The target is a bacterial quercetin dioxygenase-like cupin family protein.

Target sequence: MEAHNYDWQSVPREQVNETFVRQLITGGGVMLARLELKVGCVVPVHSHHNEQVSTVLSGRIKFFLGERELILGPGETLVIPPHVSHGAEVLEDFVGFDIFNPPREDWINGSDAYLRK

Starting minibinder sequence: MTPEELAEEFLEEMKAAEDFSDLARIMFRYASRFLDYALENGYVVSIDDLQDPFLVRFFSIQMNAVEEYRATGSPQKGGELFAKQMLELFNQ

Predicted structure:
């Protein structure tokens, strides 16, 4: 088992929908996703067994967490425990990372219907 | 609460909605409650079954409401579509 380095410029860019681009690096137990989301991008409410850590490099994103709403800006991070329902609205063109443990299989095999409408 | 009661409560809250932000805030809060009900009552066996027709429709209903707002400029029309399609989902 060896450490492997990556360059984001060399990681394939997937245009998931008009407002949503992602790049995925998947290890054995963790997925790191780099996301570029345009203002107006909406992620419908969903849940998954993966723990999610979302962090903002630039832009502004609103998370909907049941009765709570939370706006994140640059340098801010949100931990979403397994099975917690969440949705999102991008308020300013966003670049950031999502970390998933375990890796999102629906993102690997393209069965992520909630994003492709 | 039953899907019918959830839909009624949702539509009452939507009466004061003025824009997309109001639609998203209210609709996503109630979508979470509909999802909880679905899991608790066996409409969905596993949230991780990504090809489950119920879950596919559940996600589409939310985005249909967003698109209705974009087409009409009316959070009420978006909300009405959301409620209608959620009730159809739970009754059929």
């Amino acid at each position: 088992m060896e450490a492997h380095n990556y360059d984001w410029q060399s990681v394939p860019r997937e245009q998931v929908n008009e407002t949503f681009v992602r790049q995925l690096i998947t290890g054995g137990g963790v997925m790191l996703a780099r996301l570029e989301l345009k203002v107006g991008c909406v992620v419908p409410v969903h849940s998954h067994h993966n723990e999610q850590v979302s962090t903002v490099l630039s832009g502004r994103i609103k998370f909907f967490l049941g009765e709570r709403e939370l706006i994140l800006g640059p340098g801010e991070t949100l931990v979403i425990p397994p099975h917690v329902s969440h949705g999102a609205e991008v308020l300013e063109d966003f670049v950031g990372f999502d970390i998933f443990n375990p890796p999102r299989e629906d993102w690997i095999n393209g069965s992520d219907a909630y994003l492709r409408k | 609460m039953t899907p019918e009661e959830l839909a009624e409560e949702f539509l009452e809250e939507m009466k004061a909605a003025e824009d997309f932000s109001d639609l998203a805030r209210i609709m996503f809060r109630y979508a979470s409650r509909f999802l909880d009900y679905a899991l608790e009552n066996g409409y969905v066996v596993s949230i991780d079954d990504l090809q489950d027709p119920f879950l596919v429709r559940f996600f589409s209903i939310q985005m249909n409401a967003v698109e209705e707002y974009r087409a009409t400029g009316s959070p009420q029309k978006g909300g009405e579509l959301f409620a209608k399609q959620m009730l159809e989902l739970f009754n059929q």

Every structure and every change in binding described here is predicted by computation, not measured.

## Design 1: R25→N/M63→I

Under R25→N/M63→I, predicted affinity for the target falls below that of the starting design, which remains the running best. Binder R25, on helix 2, forms a salt bridge with target E69, while M63, on helix 3, lies against target V42, P44 and K117. Asparagine removes the charge, and isoleucine replaces a flexible chain with a branched one. The variant cannot be placed reliably on the target, so either mutation could be responsible.

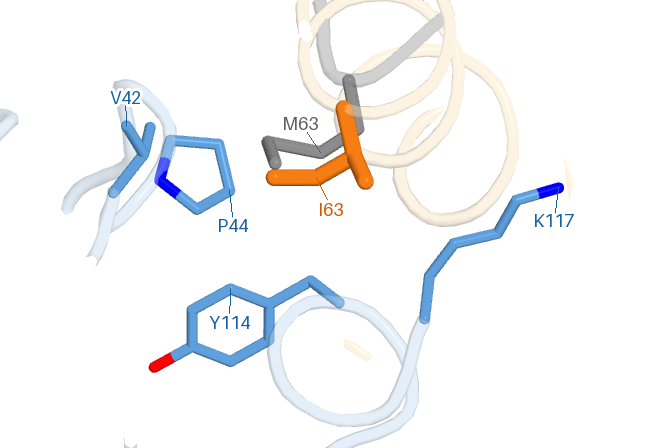
M63→I beside target V42, P44, Y114 and K117, with the old side chain gray, the new one orange and target residues blue. Dashes in these pictures mark polar contacts in a single prediction; the discussion ignores those that don't recur across predictions.

## Design 2: F20→Y/A31→Y/L50→A

The model suggests that F20→Y/A31→Y/L50→A leaves affinity lower than before. In the running best, binder F20 meets target V42 and E89, A31 meets target V45, and L50 meets target D106. No dependable complex emerges. Tyrosine may be too large for the space at 31, but that mutation is not tested alone.

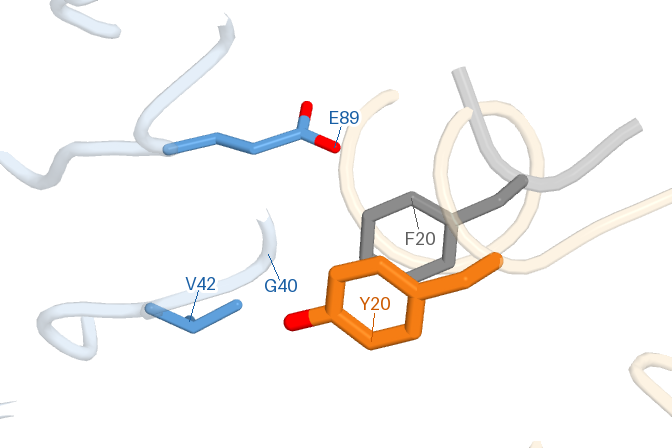
F20→Y with target G40, V42 and E89.

## Design 3: D48→N/N64→I

The prediction for D48→N/N64→I is reduced affinity. Binder D48, in a loop, hydrogen-bonds to the backbone and side chain of target H49, and binder N64 to target K117. Asparagine keeps the shape of aspartate without its charge, and an isoleucine side chain cannot hydrogen-bond. Weaker polar contacts are a plausible cause, although the variant's placement is uncertain.

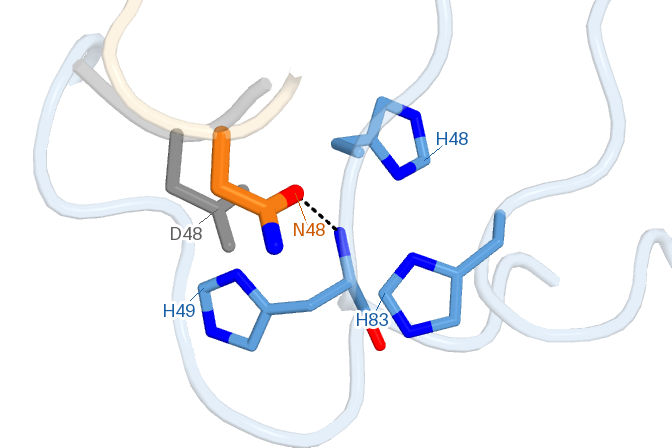
D48→N with target H48, H49 and H83.

## Design 4: S32→Q/M63→V

With S32→Q/M63→V, the binder is predicted to underperform the running best. Binder S32 only grazes target V45, G66 and S85, so it has less to lose than M63. There is no trustworthy structure to inspect. As in design 1, a β-branched residue replaces M63, which hints that the reach of methionine matters.

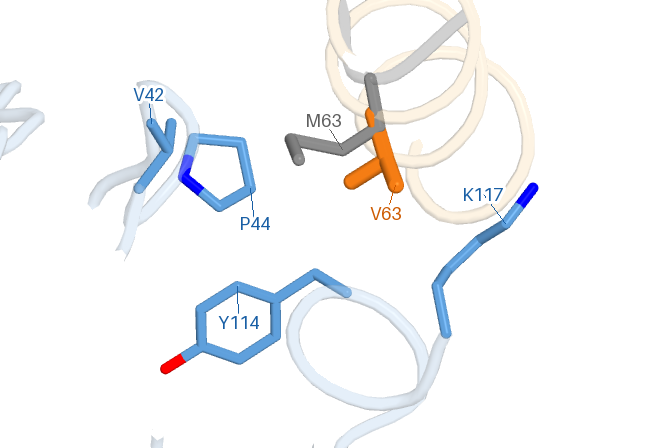
M63→V with target V42, P44, Y114 and K117.

## Design 5: R29→M/A31→Q

Under R29→M/A31→Q, computed affinity goes down. Binder R29 rests against target G66 and forms a salt bridge with target E67, which neutral methionine cannot make. Glutamine at 31 may also crowd target V45. Both explanations are tentative because the binding mode is unresolved.

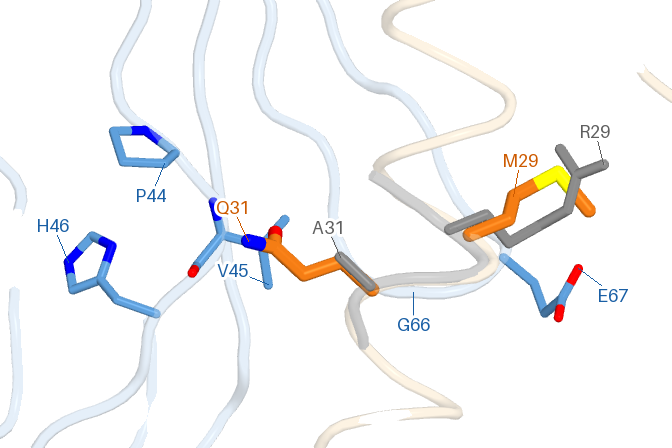
R29→M/A31→Q laid onto the earlier design's pose, with target P44, V45, H46, G66 and E67.

## Design 6: R29→Y/D48→L

The model suggests that R29→Y/D48→L weakens binding. Tyrosine cannot keep the salt bridge to target E67, and leucine cannot keep the hydrogen bonds to target H49. The model settles on no clear arrangement, and the two costs cannot be separated.

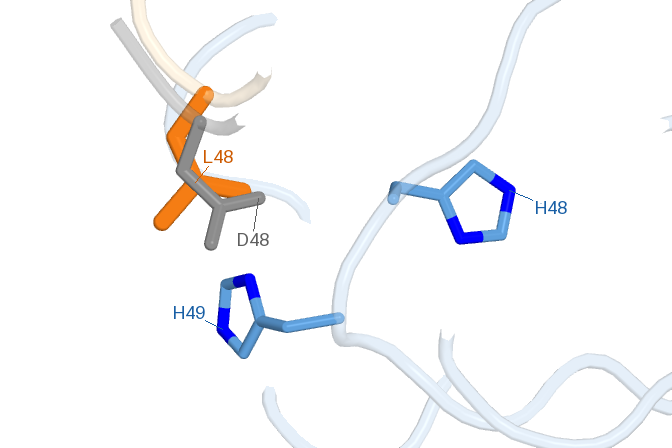
D48→L with target H48 and H49.

## Design 7: F28→Y/Q62→M

F28→Y/Q62→M is predicted to be affinity-reducing. Binder F28 sits on a hydrophobic patch formed by target V42, P44, V45 and F64. Binder Q62 lies against target P44 and V45 and hydrogen-bonds to the backbone of the latter. Methionine is similar in length but lacks the amide for that bond, a possible explanation that the uncertain complex cannot confirm.

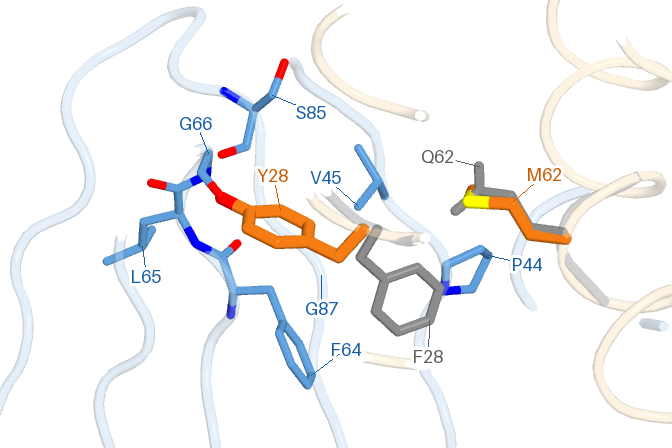
F28→Y/Q62→M laid onto the earlier design's pose, with target residues including P44, V45 and F64.

## Design 8: F20→G/F28→Y

With F20→G/F28→Y, the binder is expected to perform like the running best, which stays unchanged. Glycine gives up the contacts of F20 with target V42 and E89. Y28 stays on the hydrophobic patch and hydrogen-bonds to the backbone of target V43. Elsewhere, binder Q51 gains a bond to target S111 and binder V66 meets target V42, while D48 loses its bonds to target H49.

Gains may be offsetting losses. Tyrosine is tolerated at 28 in this setting, which casts suspicion on Q62→M in design 7.

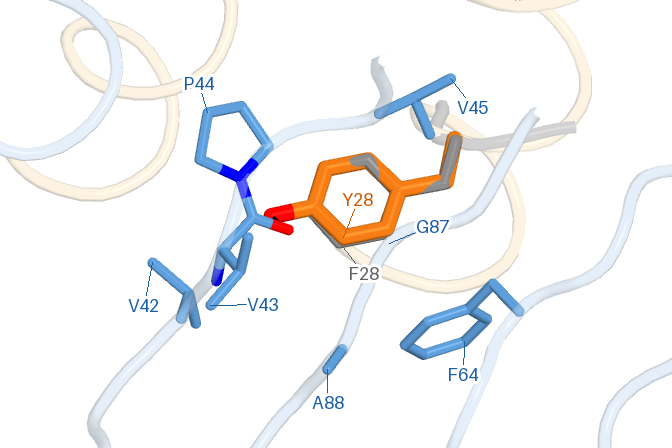
F28→Y with target V42, V43, P44, V45, F64, G87 and A88.

## Design 9: F28→Y/Q62→F

Under F28→Y/Q62→F, modelled affinity drops, and no reliable complex is obtained. Since design 8 accommodates Y28, position 62 is again the likelier cause. Phenylalanine adds bulk and cannot hydrogen-bond to the backbone of target V45.

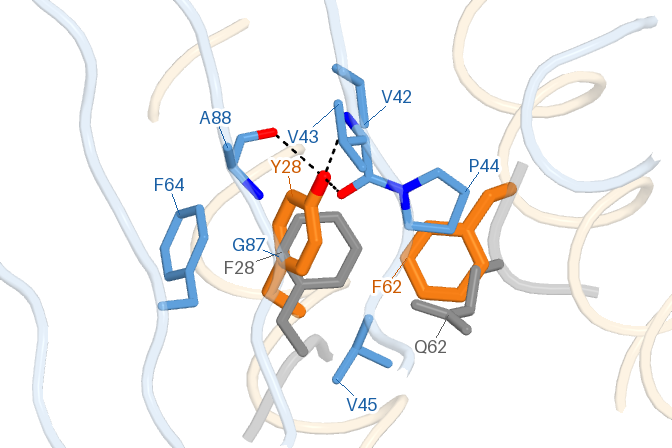
F28→Y/Q62→F with target residues including V43, P44, V45 and F64.

## Design 10: F28→W/Q62→D

The model suggests that F28→W/Q62→D lowers affinity. Tryptophan may overfill the space that holds binder F28. Aspartate is shorter than glutamine and would bring a charge close to nonpolar target P44 and V45. These are chemical inferences, as the variant's position is in doubt.

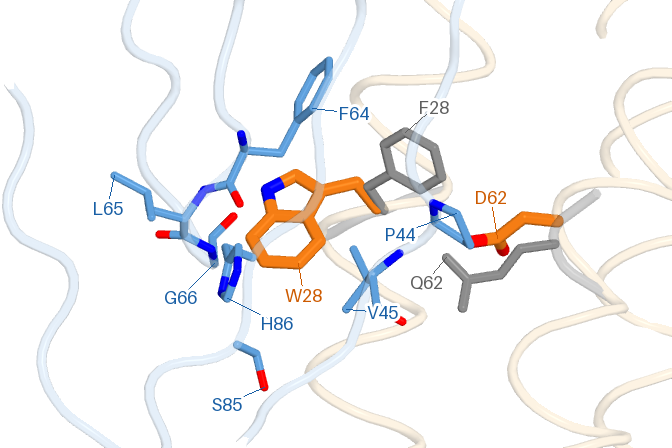
F28→W/Q62→D laid onto the earlier design's pose, with target residues including P44, V45 and F64.

## Design 11: A24→V/S32→F

A24→V/S32→F is predicted to be strongly affinity-enhancing, and both mutations are carried into the new running best. The original small side chains hardly reach the target. V24 now packs against target F64 and E89, and F32 spreads across target V45, F64, L65, G66, S85 and H86.

Positions 24, 28 and 32 fall on successive turns of helix 2, so together they form a hydrophobic ridge. Filling underused space along it probably explains the gain, although neither mutation is isolated. Binder S21 also gains a hydrogen bond to target E89, while D48 loses its bonds to target H49.

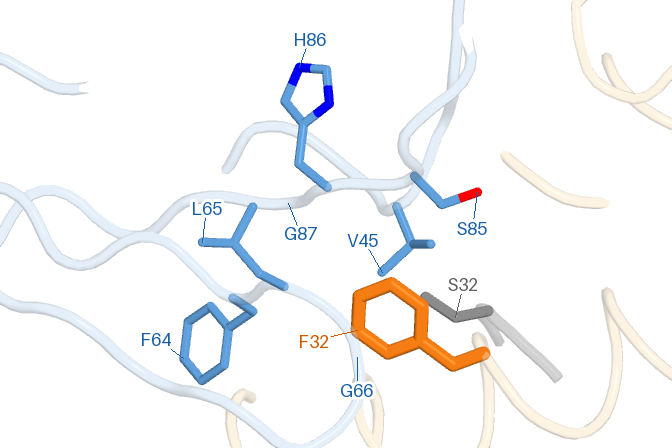
S32→F with target V45, F64, L65, G66, S85, H86 and G87.

## Design 12: V24→Y/F32→S

With V24→Y/F32→S, the binder is predicted to fall far short of the running best. Y24 looks well placed, touching target V42, V45, F64 and G87 and hydrogen-bonding to the target backbone at V43 and V45. Serine at 32, however, makes no lasting contact. The new bonds apparently cannot replace the phenyl ring, though tyrosine may carry a cost of its own.

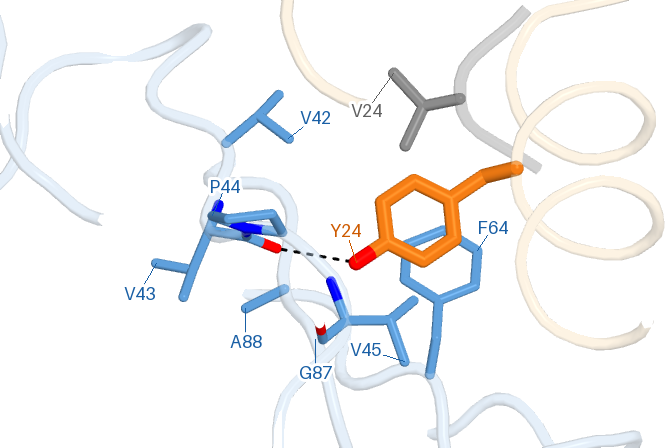
V24→Y with target V42, V43, P44, V45, F64, G87 and A88.

## Design 13: F28→L/G78→A

Under F28→L/G78→A, predicted affinity declines. Leucine keeps contact with target V45, F64 and G87 but no longer reaches V42, P44 or A88. Binder position 78, on helix 4, has no stable target contact before or after. The smaller footprint at 28 is therefore the likelier cause.

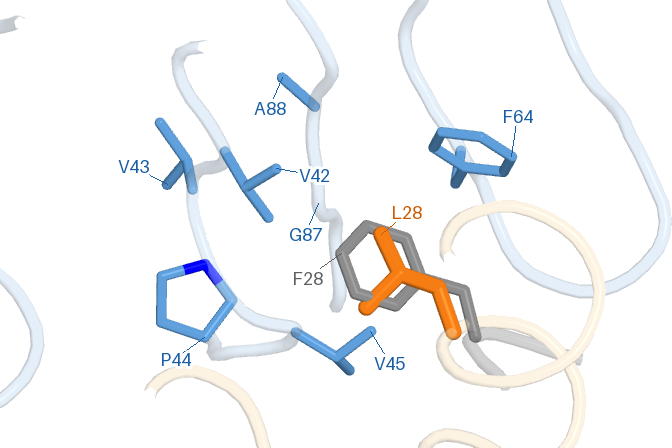
F28→L with target V42, V43, P44, V45, F64, G87 and A88.

## Design 14: R25→N/L35→N/S60→D

The model suggests that R25→N/L35→N/S60→D raises affinity, and this design becomes the running best. N25 gives up the arginine's contact with target E69, stays against target F64 and hydrogen-bonds to target K62. D60 forms a salt bridge with target K117 where serine had no steady partner. Binder position 35 remains marginal.

The new polar contacts with target lysines plausibly account for the gain. R25→N also appears in design 1, so its presence here points toward M63→I as the problem there, although the backgrounds differ.

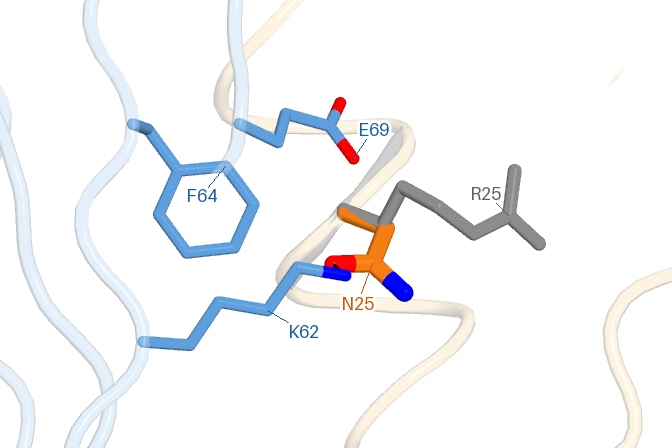
R25→N with target K62, F64 and E69.

## Design 15: F20→L/N25→R/F59→G

F20→L/N25→R/F59→G is computed to be roughly affinity-neutral and is not kept. L20 touches target G40 but loses V42 and E89, R25 loses the bond to target K62, and G59 gives up packing against target H46 and Y114. Binder Q51 also leaves target S111, while binder V24 gains target V42. The contacts do not explain why these losses cost so little.

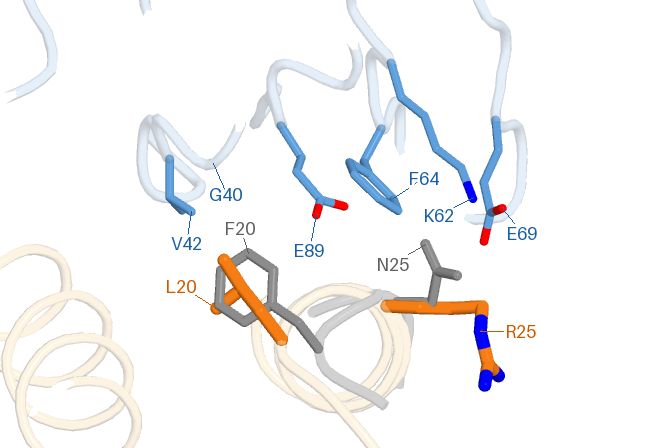
F20→L/N25→R with target G40, V42, K62, F64, E69 and E89.

## Design 16: F32→I/D48→K/F58→Y

With F32→I/D48→K/F58→Y, the binder is expected to underperform the running best by a wide margin. Isoleucine retains target V45, G66 and S85 but loses F64, L65 and H86. In the running best, binder D48 now hydrogen-bonds to target S47, H83 and the backbone of H48, whereas lysine merely rests against target H49 and H83. Binder position 58 only brushes target V45 with either ring, so positions 32 and 48 are the main suspects.

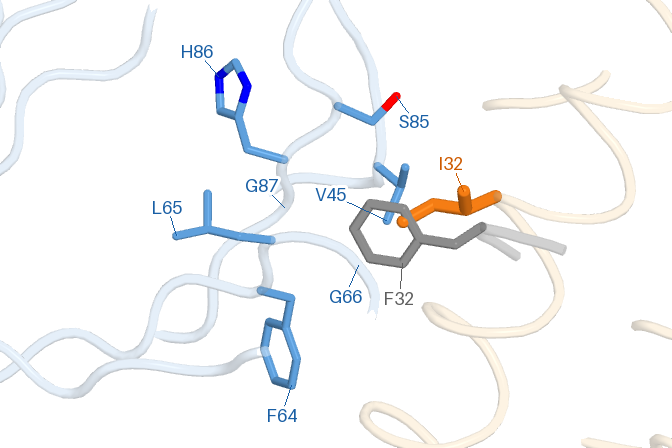
F32→I with target V45, F64, L65, G66, S85, H86 and G87.

## Design 17: A31→R/Q62→H

Under A31→R/Q62→H, predicted affinity falls steeply. Both original residues lie against target V45. Arginine puts a long, charged chain in place of a methyl group, and histidine may miss the backbone bond that glutamine makes. The model offers no convincing complex in which to check either idea.

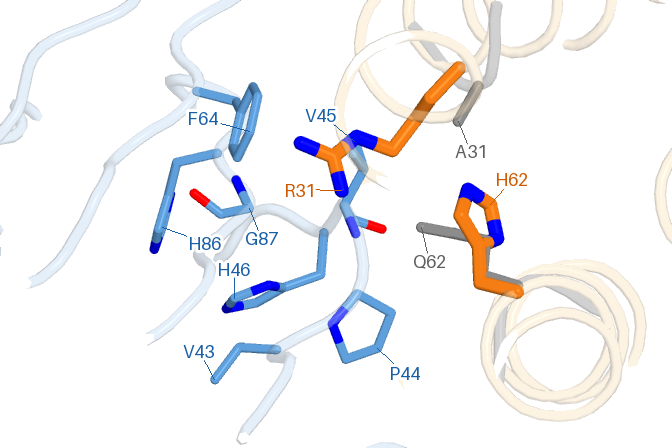
A31→R/Q62→H laid onto the earlier design's pose, with target residues including P44, V45 and H46.

## Design 18: R29→K/D48→A/L50→F

The model suggests that R29→K/D48→A/L50→F leaves affinity far lower than before. Binder R29 by now scarcely touches the target, so lysine has little contact to forfeit. F50 keeps target Y114 and adds H46, H48 and D106. However, alanine removes the hydrogen bonds of D48, and binder Q51 loses its bonds to target S111. Extra packing in this loop appears not to repay the lost polar contacts.

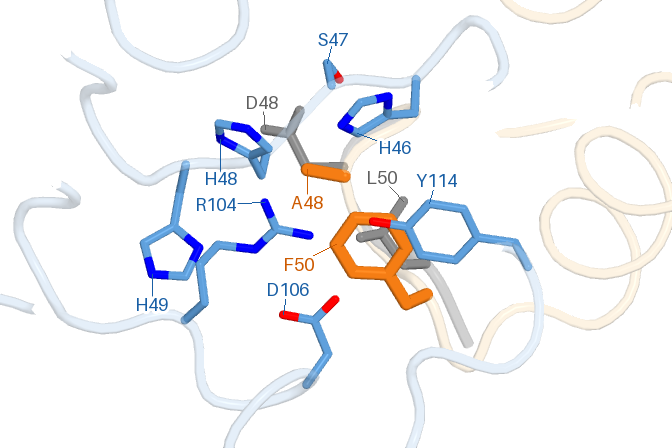
D48→A/L50→F with target H46, S47, H48, H49, R104, D106 and Y114.

## What the target wants from a binder

Design 14 ranks best overall. It carries A24→V/R25→N/S32→F/L35→N/S60→D, has a confidently modelled interface and is predicted to bind far better than the starting design.

Its sequence: MTPEELAEEFLEEMKAAEDFSDLVNIMFRYAFRFNDYALENGYVVSIDDLQDPFLVRFFDIQMNAVEEYRATGSPQKGGELFAKQMLELFNQ

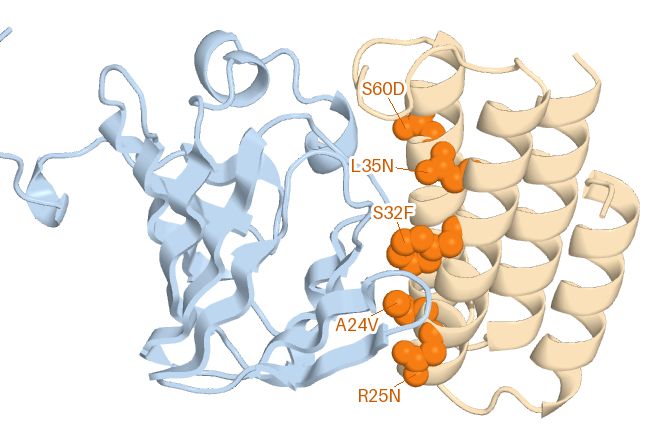
The whole final complex, with the target pale blue, the binder pale orange and side chains that differ from the start as orange spheres.

The predictions favor a hydrophobic ridge on binder helix 2 that covers the target around V45 and F64: valine at 24, phenylalanine at 28 (or possibly tyrosine) and phenylalanine at 32, with a small alanine at 31. On helix 3, they favor glutamine at 62 to bond with the backbone of target V45, and flexible methionine at 63.

Around this core, the favored side chains are polar: aspartate at 48 for the target's histidine-rich loops, glutamine at 51 for target S111, asparagine at 25 for target K62 and aspartate at 60 for target K117. Binder positions 20 and 59 appear more forgiving.

The predictions disfavor designs that shrink 28 or 32, enlarge 31, place a β-branched residue at 63, or replace D48 or Q62. Because every design combines mutations, each preference is an inference rather than an isolated effect.